The target is a CHRD domain-containing protein from Chlorella.

Target sequence: MKAAALIGLLALGLLPHAFANEGSAVLDGSSQVPIGVNTTMTGYWNATASPDGTGVDWTLEVFDAIDVTMAHIHQGGPEDNGPVIVFLVPVGVGSAATTNTLPQLSPPASGADLVYQGRFTAADMGGPAAGNSLEQLYQLFESDGAYVNVHTSAYPNGEIRGQVEWQA

Starting minibinder sequence: MKYKADLTPEGVAKAFEEAKKEAEKEEDDNTLFQITLKYKDKDGKEHEMPMPFTRRVILDVMEKIGDPESLLEFAEGILFN

Predicted complex (target, then binder):
């Protein structure tokens, strides 16, 4: 069976998950707290526990992006603003991330599509997550207790945001 | 290059000023500086968050909003939003 077909079926929930410890967040402006942001920018964060169990390998895609400055994981529910626990962008604490951005040879009429990739370990977690294991982080994700936030020059406190959904 | 600061105007300003001095000696805008912020939550529990900043961000922030109260607001915006 082709790998693409298997991955698609897992995304639809039609097959038993053969792989665990993965998750995602769908980021949009309407998810910002306390007041949603009117923007065409969207994003998708996804991640898997590394094969050796010591880290989280992740990708952040940001569509129609203008002046992304930072991106983080925060502790908090869908209606809360909470403390940062992991830096994702700039290539942050403990990350072996590569930033794969499309070249912007001239200012676009709209924003760009960006891809960030990286990895963090338990040692990279800070704030209330400092000293926790990755298993405790996954439990936080499963409890709807964490979100990804993308900051831009126009919205220093965040333009797009989404809760992390995790499947152990 | 690593710095620690209490989450106060004075603490944040001191850490950013020290980072600025070292950033001025560097040439690569992507060189990372780490400022670990120490703060207490609403229950009085202490936390530390290591926060990476590039040389460019350090220099830009200090040029544009270098006063202690504005630096605190910048740091709090990142930490809690």

All structures and outcomes here are computed rather than measured, with each swap's effect inferred from a model's assessment of the interface.

## Trial 1: Tyr39

What happens when the binder's Tyr39, in strand 2, is changed to Phe?

Result: The variant is predicted to bind more weakly. Tyr39 only grazes the target's Pro83, Gly127 and Pro128, and without the hydroxyl, Phe makes no lasting contact. The binder's Pro52 also leaves target Gly92, and its Phe53 leaves target Met70, so the small change may affect how the neighbouring strand sits.

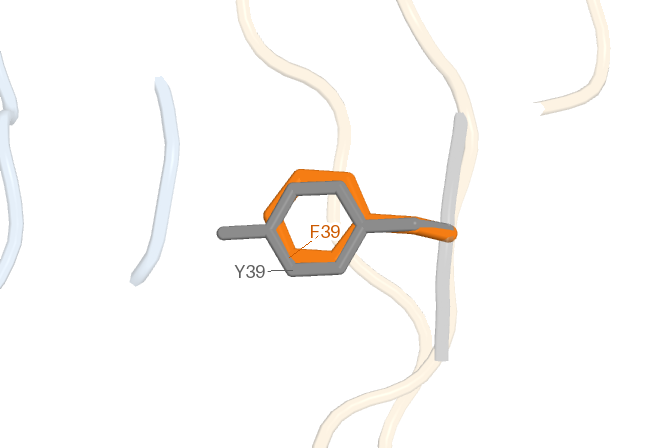
Tyr39 to Phe, with the old binder overlaid on the new pose, the old side chain gray and the new one orange; no target residue (blue in these close-ups) is near enough to draw. These views use one predicted model apiece and draw its polar contacts as dashes; the discussion ignores those that don't recur across predictions.

## Trial 2: Gln34

How does the binder respond to Gln34 to Glu, also in strand 2?

Result: Predicted affinity increases. Gln hardly reaches the target's Val93, whereas Glu rests against it. The binder's Val57, Phe74 and Ile78 gain contacts with target Thr69, Pro156 and His151, respectively, while its His47 and Glu48 let go of the target loop around Gly127. No salt bridge appears, so the benefit may come from slightly different seating. This variant becomes the parent sequence.

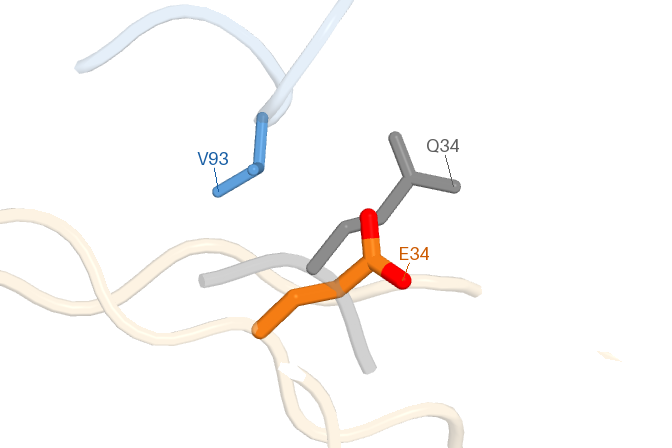
Gln34 to Glu, beside target Val93.

## Trial 3: Pro50

What does Pro50 to Val do in the binder's strand 3?

Result: The swap is predicted to impair binding greatly. Both residues merely brush the target's Phe87, and the binder's Ile78 loses touch with target His151. These contacts do little to explain so large an effect. Proline's rigid backbone may help position the residues on either side.

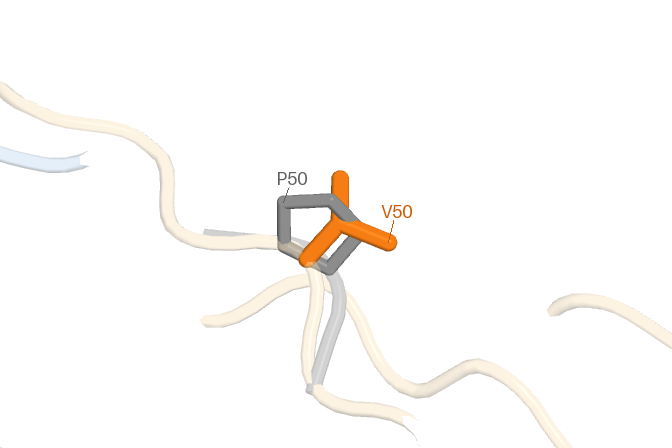
Pro50 to Val, with no target residue near enough to draw.

## Trial 4: Leu32

How does Leu32 to Tyr, in the binder's strand 2, fare?

Result: This variant is predicted to bind much worse. Tyr lies against the target's Pro90 and Val93, as Leu does, but the binder settles into a different position. Its His47 and Glu48 return to the Gly127 loop, while its Glu34, Met49 and Pro52 lose target Val93, Phe87 and Val91, respectively. The ring seems too bulky to fit without displacing its neighbours.

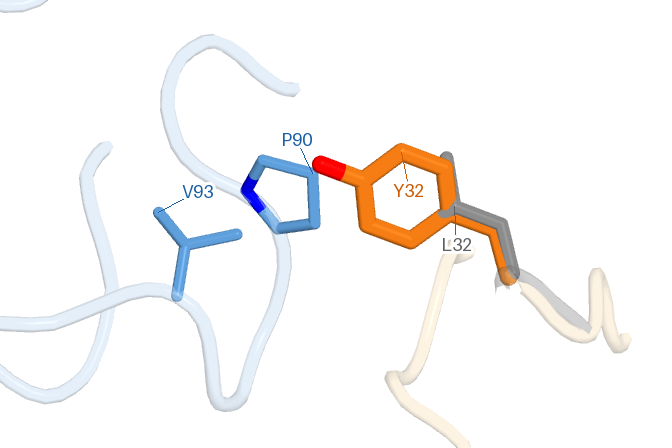
Leu32 to Tyr near target Pro90 and Val93, with the old binder overlaid on the new pose.

## Trial 5: Ile78

What follows from Ile78 to Val, in the binder's helix 3?

Result: The binder is predicted to bind more tightly. Ile touches the target's Met70 and His151, while Val, one carbon smaller, keeps only Met70. Losing a contact does not itself explain a gain, but the smaller hydrophobic side chain may fit more comfortably. Val78 joins Glu34 in the parent sequence.

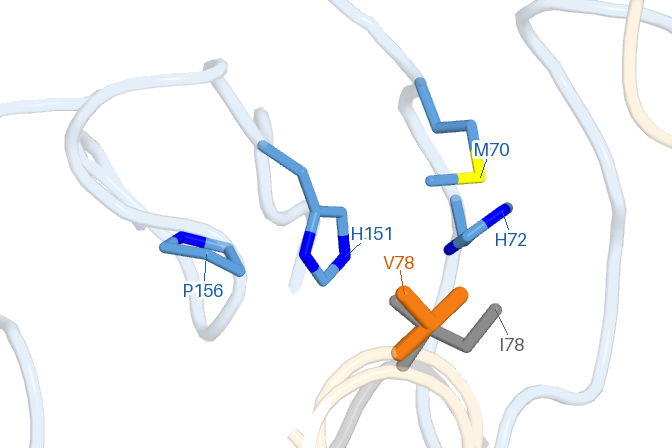
Ile78 to Val, among target Met70, His72, His151 and Pro156.

## Trial 6: Met51

What is the effect of Met51 to Trp, in the binder's strand 3?

Result: Predicted affinity decreases. Met sits against the target's Phe87, and Trp reaches Met70 as well. The binder's Lys2 and Leu79 also gain contacts, but its Met49 loses target Val84 and Gly126, and its Phe53 loses target Met70. The large, rigid ring probably crowds out neighbours that flexible Met leaves room for.

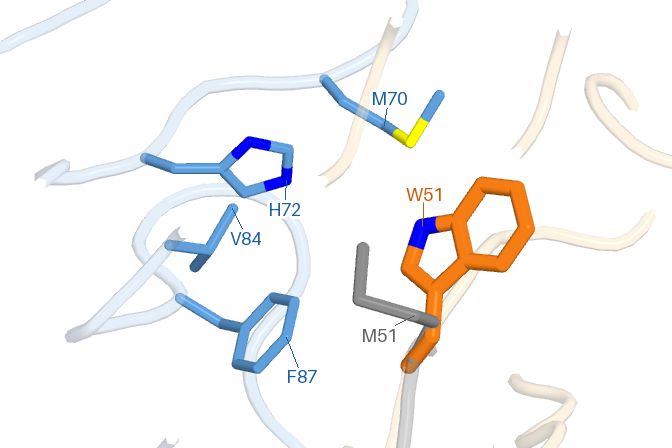
Met51 to Trp, with target Met70, His72, Val84 and Phe87.

## Trial 7: Met49

And Met49 to Arg, on the same binder strand?

Result: The variant is predicted to bind far more weakly. Met lies across the target's Val84, Phe87 and Gly126. Arg hydrogen-bonds to the Val84 backbone and touches Gly126 and Gly127, but gives up the hydrophobic contact with Val84 and Phe87. The binder's Pro52, Arg56 and Asn81 lose contacts too. A hydrogen bond apparently cannot repay placing a charge on this greasy patch.

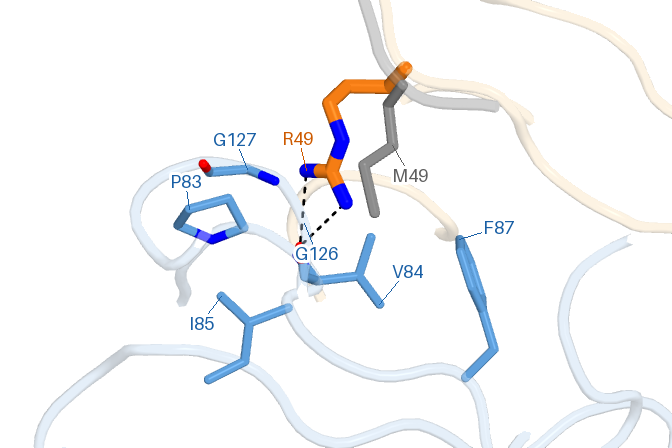
Met49 to Arg, with nearby target residues including Val84, Phe87, Gly126 and Gly127.

## Trial 8: Pro52

How does Pro52 to Val, further along strand 3, affect the binder?

Result: It is predicted to bind worse. Pro nestles among the target's Phe87, Pro90, Val91 and Gly92, and Val misses Val91. The binder's His47 and Glu48 regain the Gly127 loop, but its Arg56 loses target Leu105 and its Asn81 loses some contact with the target's own Asn81. Proline's compact ring likely matches this loop better.

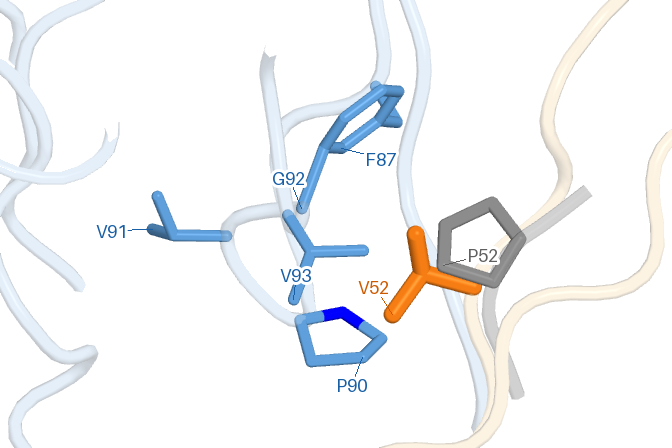
Pro52 to Val, beside target Phe87 and the loop from Pro90 to Val93.

## Trial 9: Glu34

What happens with Glu34 to Asp in the binder's strand 2?

Result: The swap is predicted to impair binding. Asp keeps both the negative charge and the contact with target Val93, but the binder's Phe74 comes away from target Met70. Charge alone is evidently not enough, and Glu's extra length may matter for seating the binder.

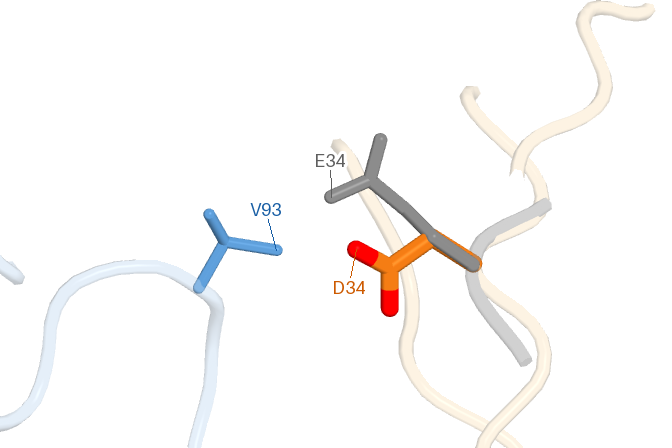
Glu34 to Asp, next to target Val93.

## Trial 10: Glu34

What if the binder's charge there is reversed, with Glu34 to Lys?

Result: Predicted affinity decreases sharply. Lys leaves the target's Val93 and forms a salt bridge with its Asp124, and the binder moves. Binder His47 engages target Gly127 and Pro128, while binder Leu32 loses target Val93 and binder Pro52 loses target Val91 and Gly92. The new charge pair may draw the binder away from more valuable hydrophobic contacts.

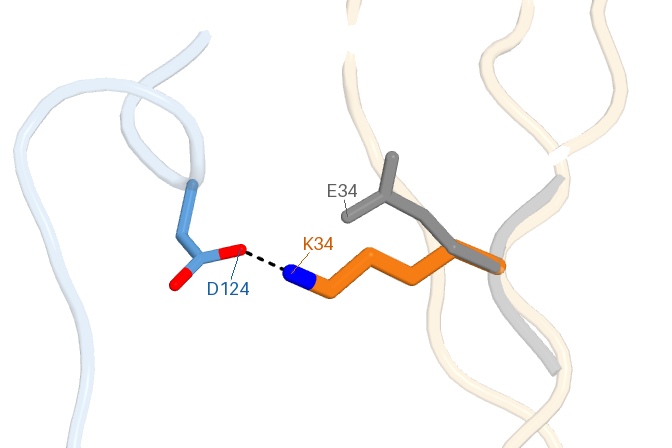
Glu34 to Lys near target Asp124, with the old binder overlaid on the new pose.

## Trial 11: Thr54

Does Thr54 to Ile, in the binder's strand 3, make a difference?

Result: Predicted binding is essentially unchanged. Both side chains rest on the target's Pro90 and Pro103, and the binder's Val78 picks up target His151. Either branched residue seems to serve, with no clear reward for extra hydrophobicity. The parent sequence keeps Thr.

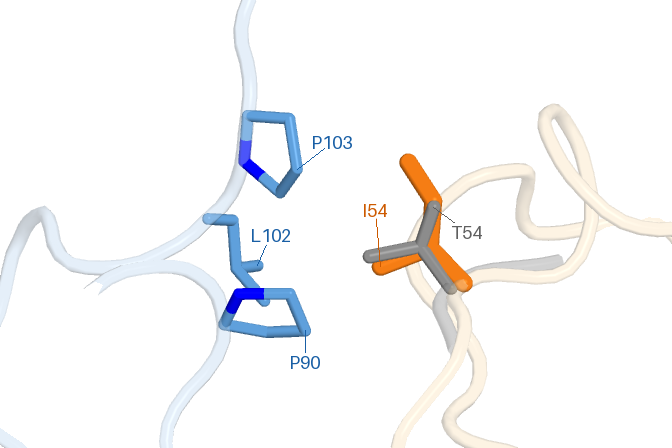
Thr54 to Ile, with target Pro90, Leu102 and Pro103.

## Trial 12: Lys2

What about Lys2 to Tyr, in the binder's strand 1?

Result: The variant is predicted to bind about as well as the parent sequence. Lys only skims the target's Val93, while Tyr leans on it. The binder's Leu32 and Glu34 already touch that valine, so further coverage may add little. Lys stays.

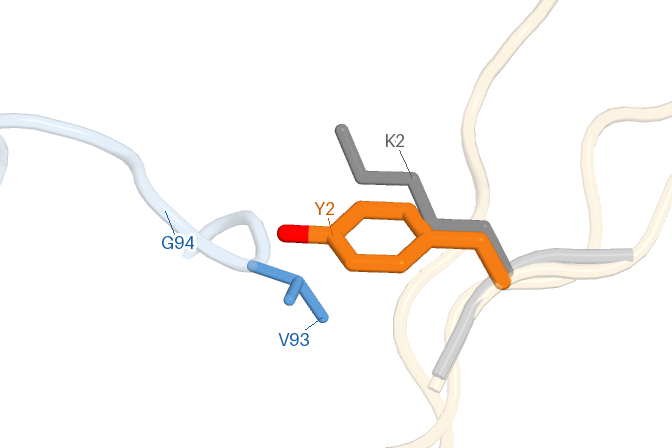
Lys2 to Tyr, near target Val93 and Gly94.

## Trial 13: Phe80

How does Phe80 to Lys, in the binder's helix 3, turn out?

Result: The binder is predicted to bind much more weakly. The backbone hydrogen bond to target Gly82 survives, but Lys loses the contact that Phe makes with target Pro83. Aromatic rings stack well against proline, and a flexible, charged chain is probably a poor substitute.

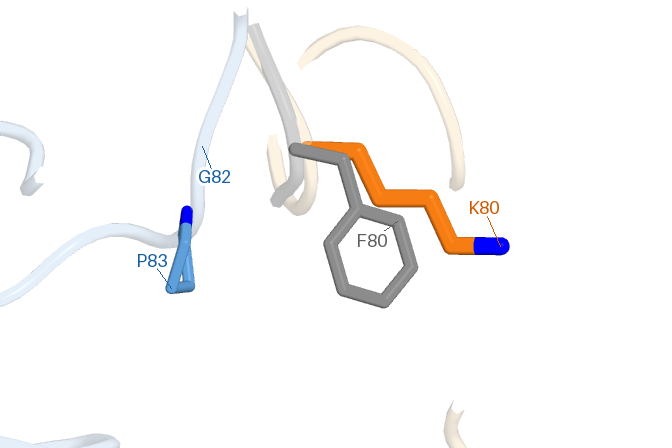
Phe80 to Lys, beside target Gly82 and Pro83.

## Trial 14: Val78

What does Val78 to Pro do to the same binder helix?

Result: It is predicted to impair binding severely. Pro keeps Val's contact with target Met70 and adds His151, but the binder is repositioned. Its Leu32 loses target Val93, and its Pro52 loses target Val91 and Gly92. Proline lacks the backbone hydrogen that helices rely on, so it may distort this segment.

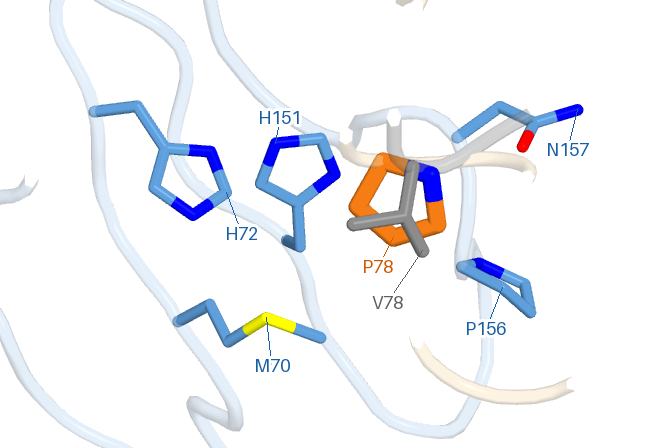
Val78 to Pro, with target Met70, His72, His151, Pro156 and Asn157.

## Trial 15: Leu32

How does the binder fare with Leu32 to Val in strand 2?

Result: The variant is predicted to bind worse. Val scarcely reaches the target's Pro90 and Val93, which Leu covers. The binder's His47 and Glu48 regain the Gly127 loop, while its Met49, Arg56 and Phe74 lose target Phe87, Leu105 and Met70, respectively. Taken with the Tyr result, this suggests a site that needs an intermediate size.

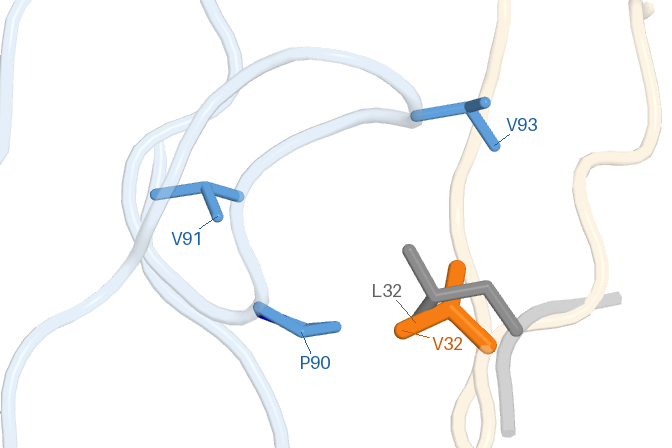
Leu32 to Val, near target Pro90, Val91 and Val93.

## Trial 16: Leu32

What comes of Leu32 to Pro at that binder position?

Result: Predicted affinity decreases steeply. Pro loses Leu's hold on the target's Pro90 and Val93 and finds no stable contact in its place. It is probably too short, and may also disrupt the strand's backbone hydrogen bonding.

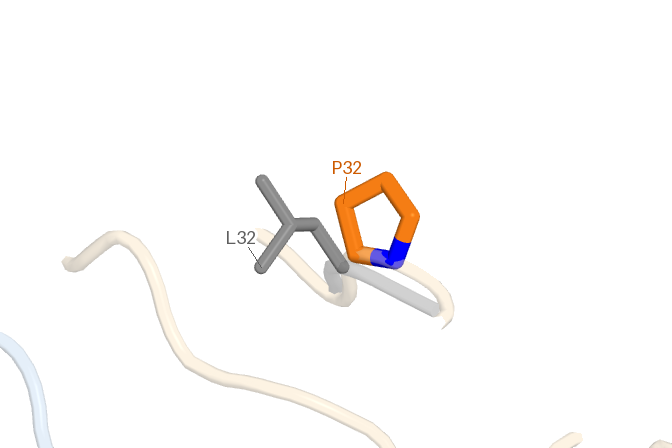
Leu32 to Pro, with the old binder overlaid on the new pose and no target residue near enough to draw.

## What the predictions favor

The best design carries Gln34 to Glu and Ile78 to Val. It is predicted to bind far better than the starting minibinder, and its interface is modelled with confidence.

Final sequence: MKYKADLTPEGVAKAFEEAKKEAEKEEDDNTLFEITLKYKDKDGKEHEMPMPFTRRVILDVMEKIGDPESLLEFAEGVLFN

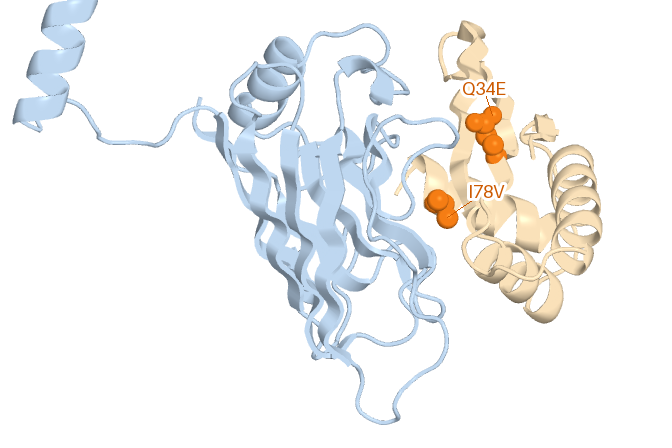
The whole final complex, with the target pale blue, the binder pale orange and the side chains that differ from the start as orange spheres.

The predictions favor closely fitted hydrophobic contact around the target's Val84, Phe87 and Pro90 to Val93 loop. The binder supplies it with flexible Met at 49 and 51, compact Pro at 52 and medium-sized Leu at 32. Glu is the best residue tried at binder position 34, and Pro50 and Tyr39 are worth keeping despite their faint contacts. Binder positions 2 and 54 tolerate the alternatives tried.

On the binder's helix 3, the predictions favor small Val78 against target Met70 and aromatic Phe80 against target Pro83. Binder Phe53 and Phe74 also cover Met70, while the backbone of binder residues 79 to 81 hydrogen-bonds to target Val84, Gly82, Tyr147 and Asn149, although these interactions are not tested separately.

The changes to avoid are positive charges at binder positions 34, 49 and 80, bulky rings at 32 and 51, shorter side chains at 32 and 34, and proline at 32 or 78. An added contact, even a salt bridge, is not favored when it costs the binder its fit against the target's Phe87 and the loop that follows.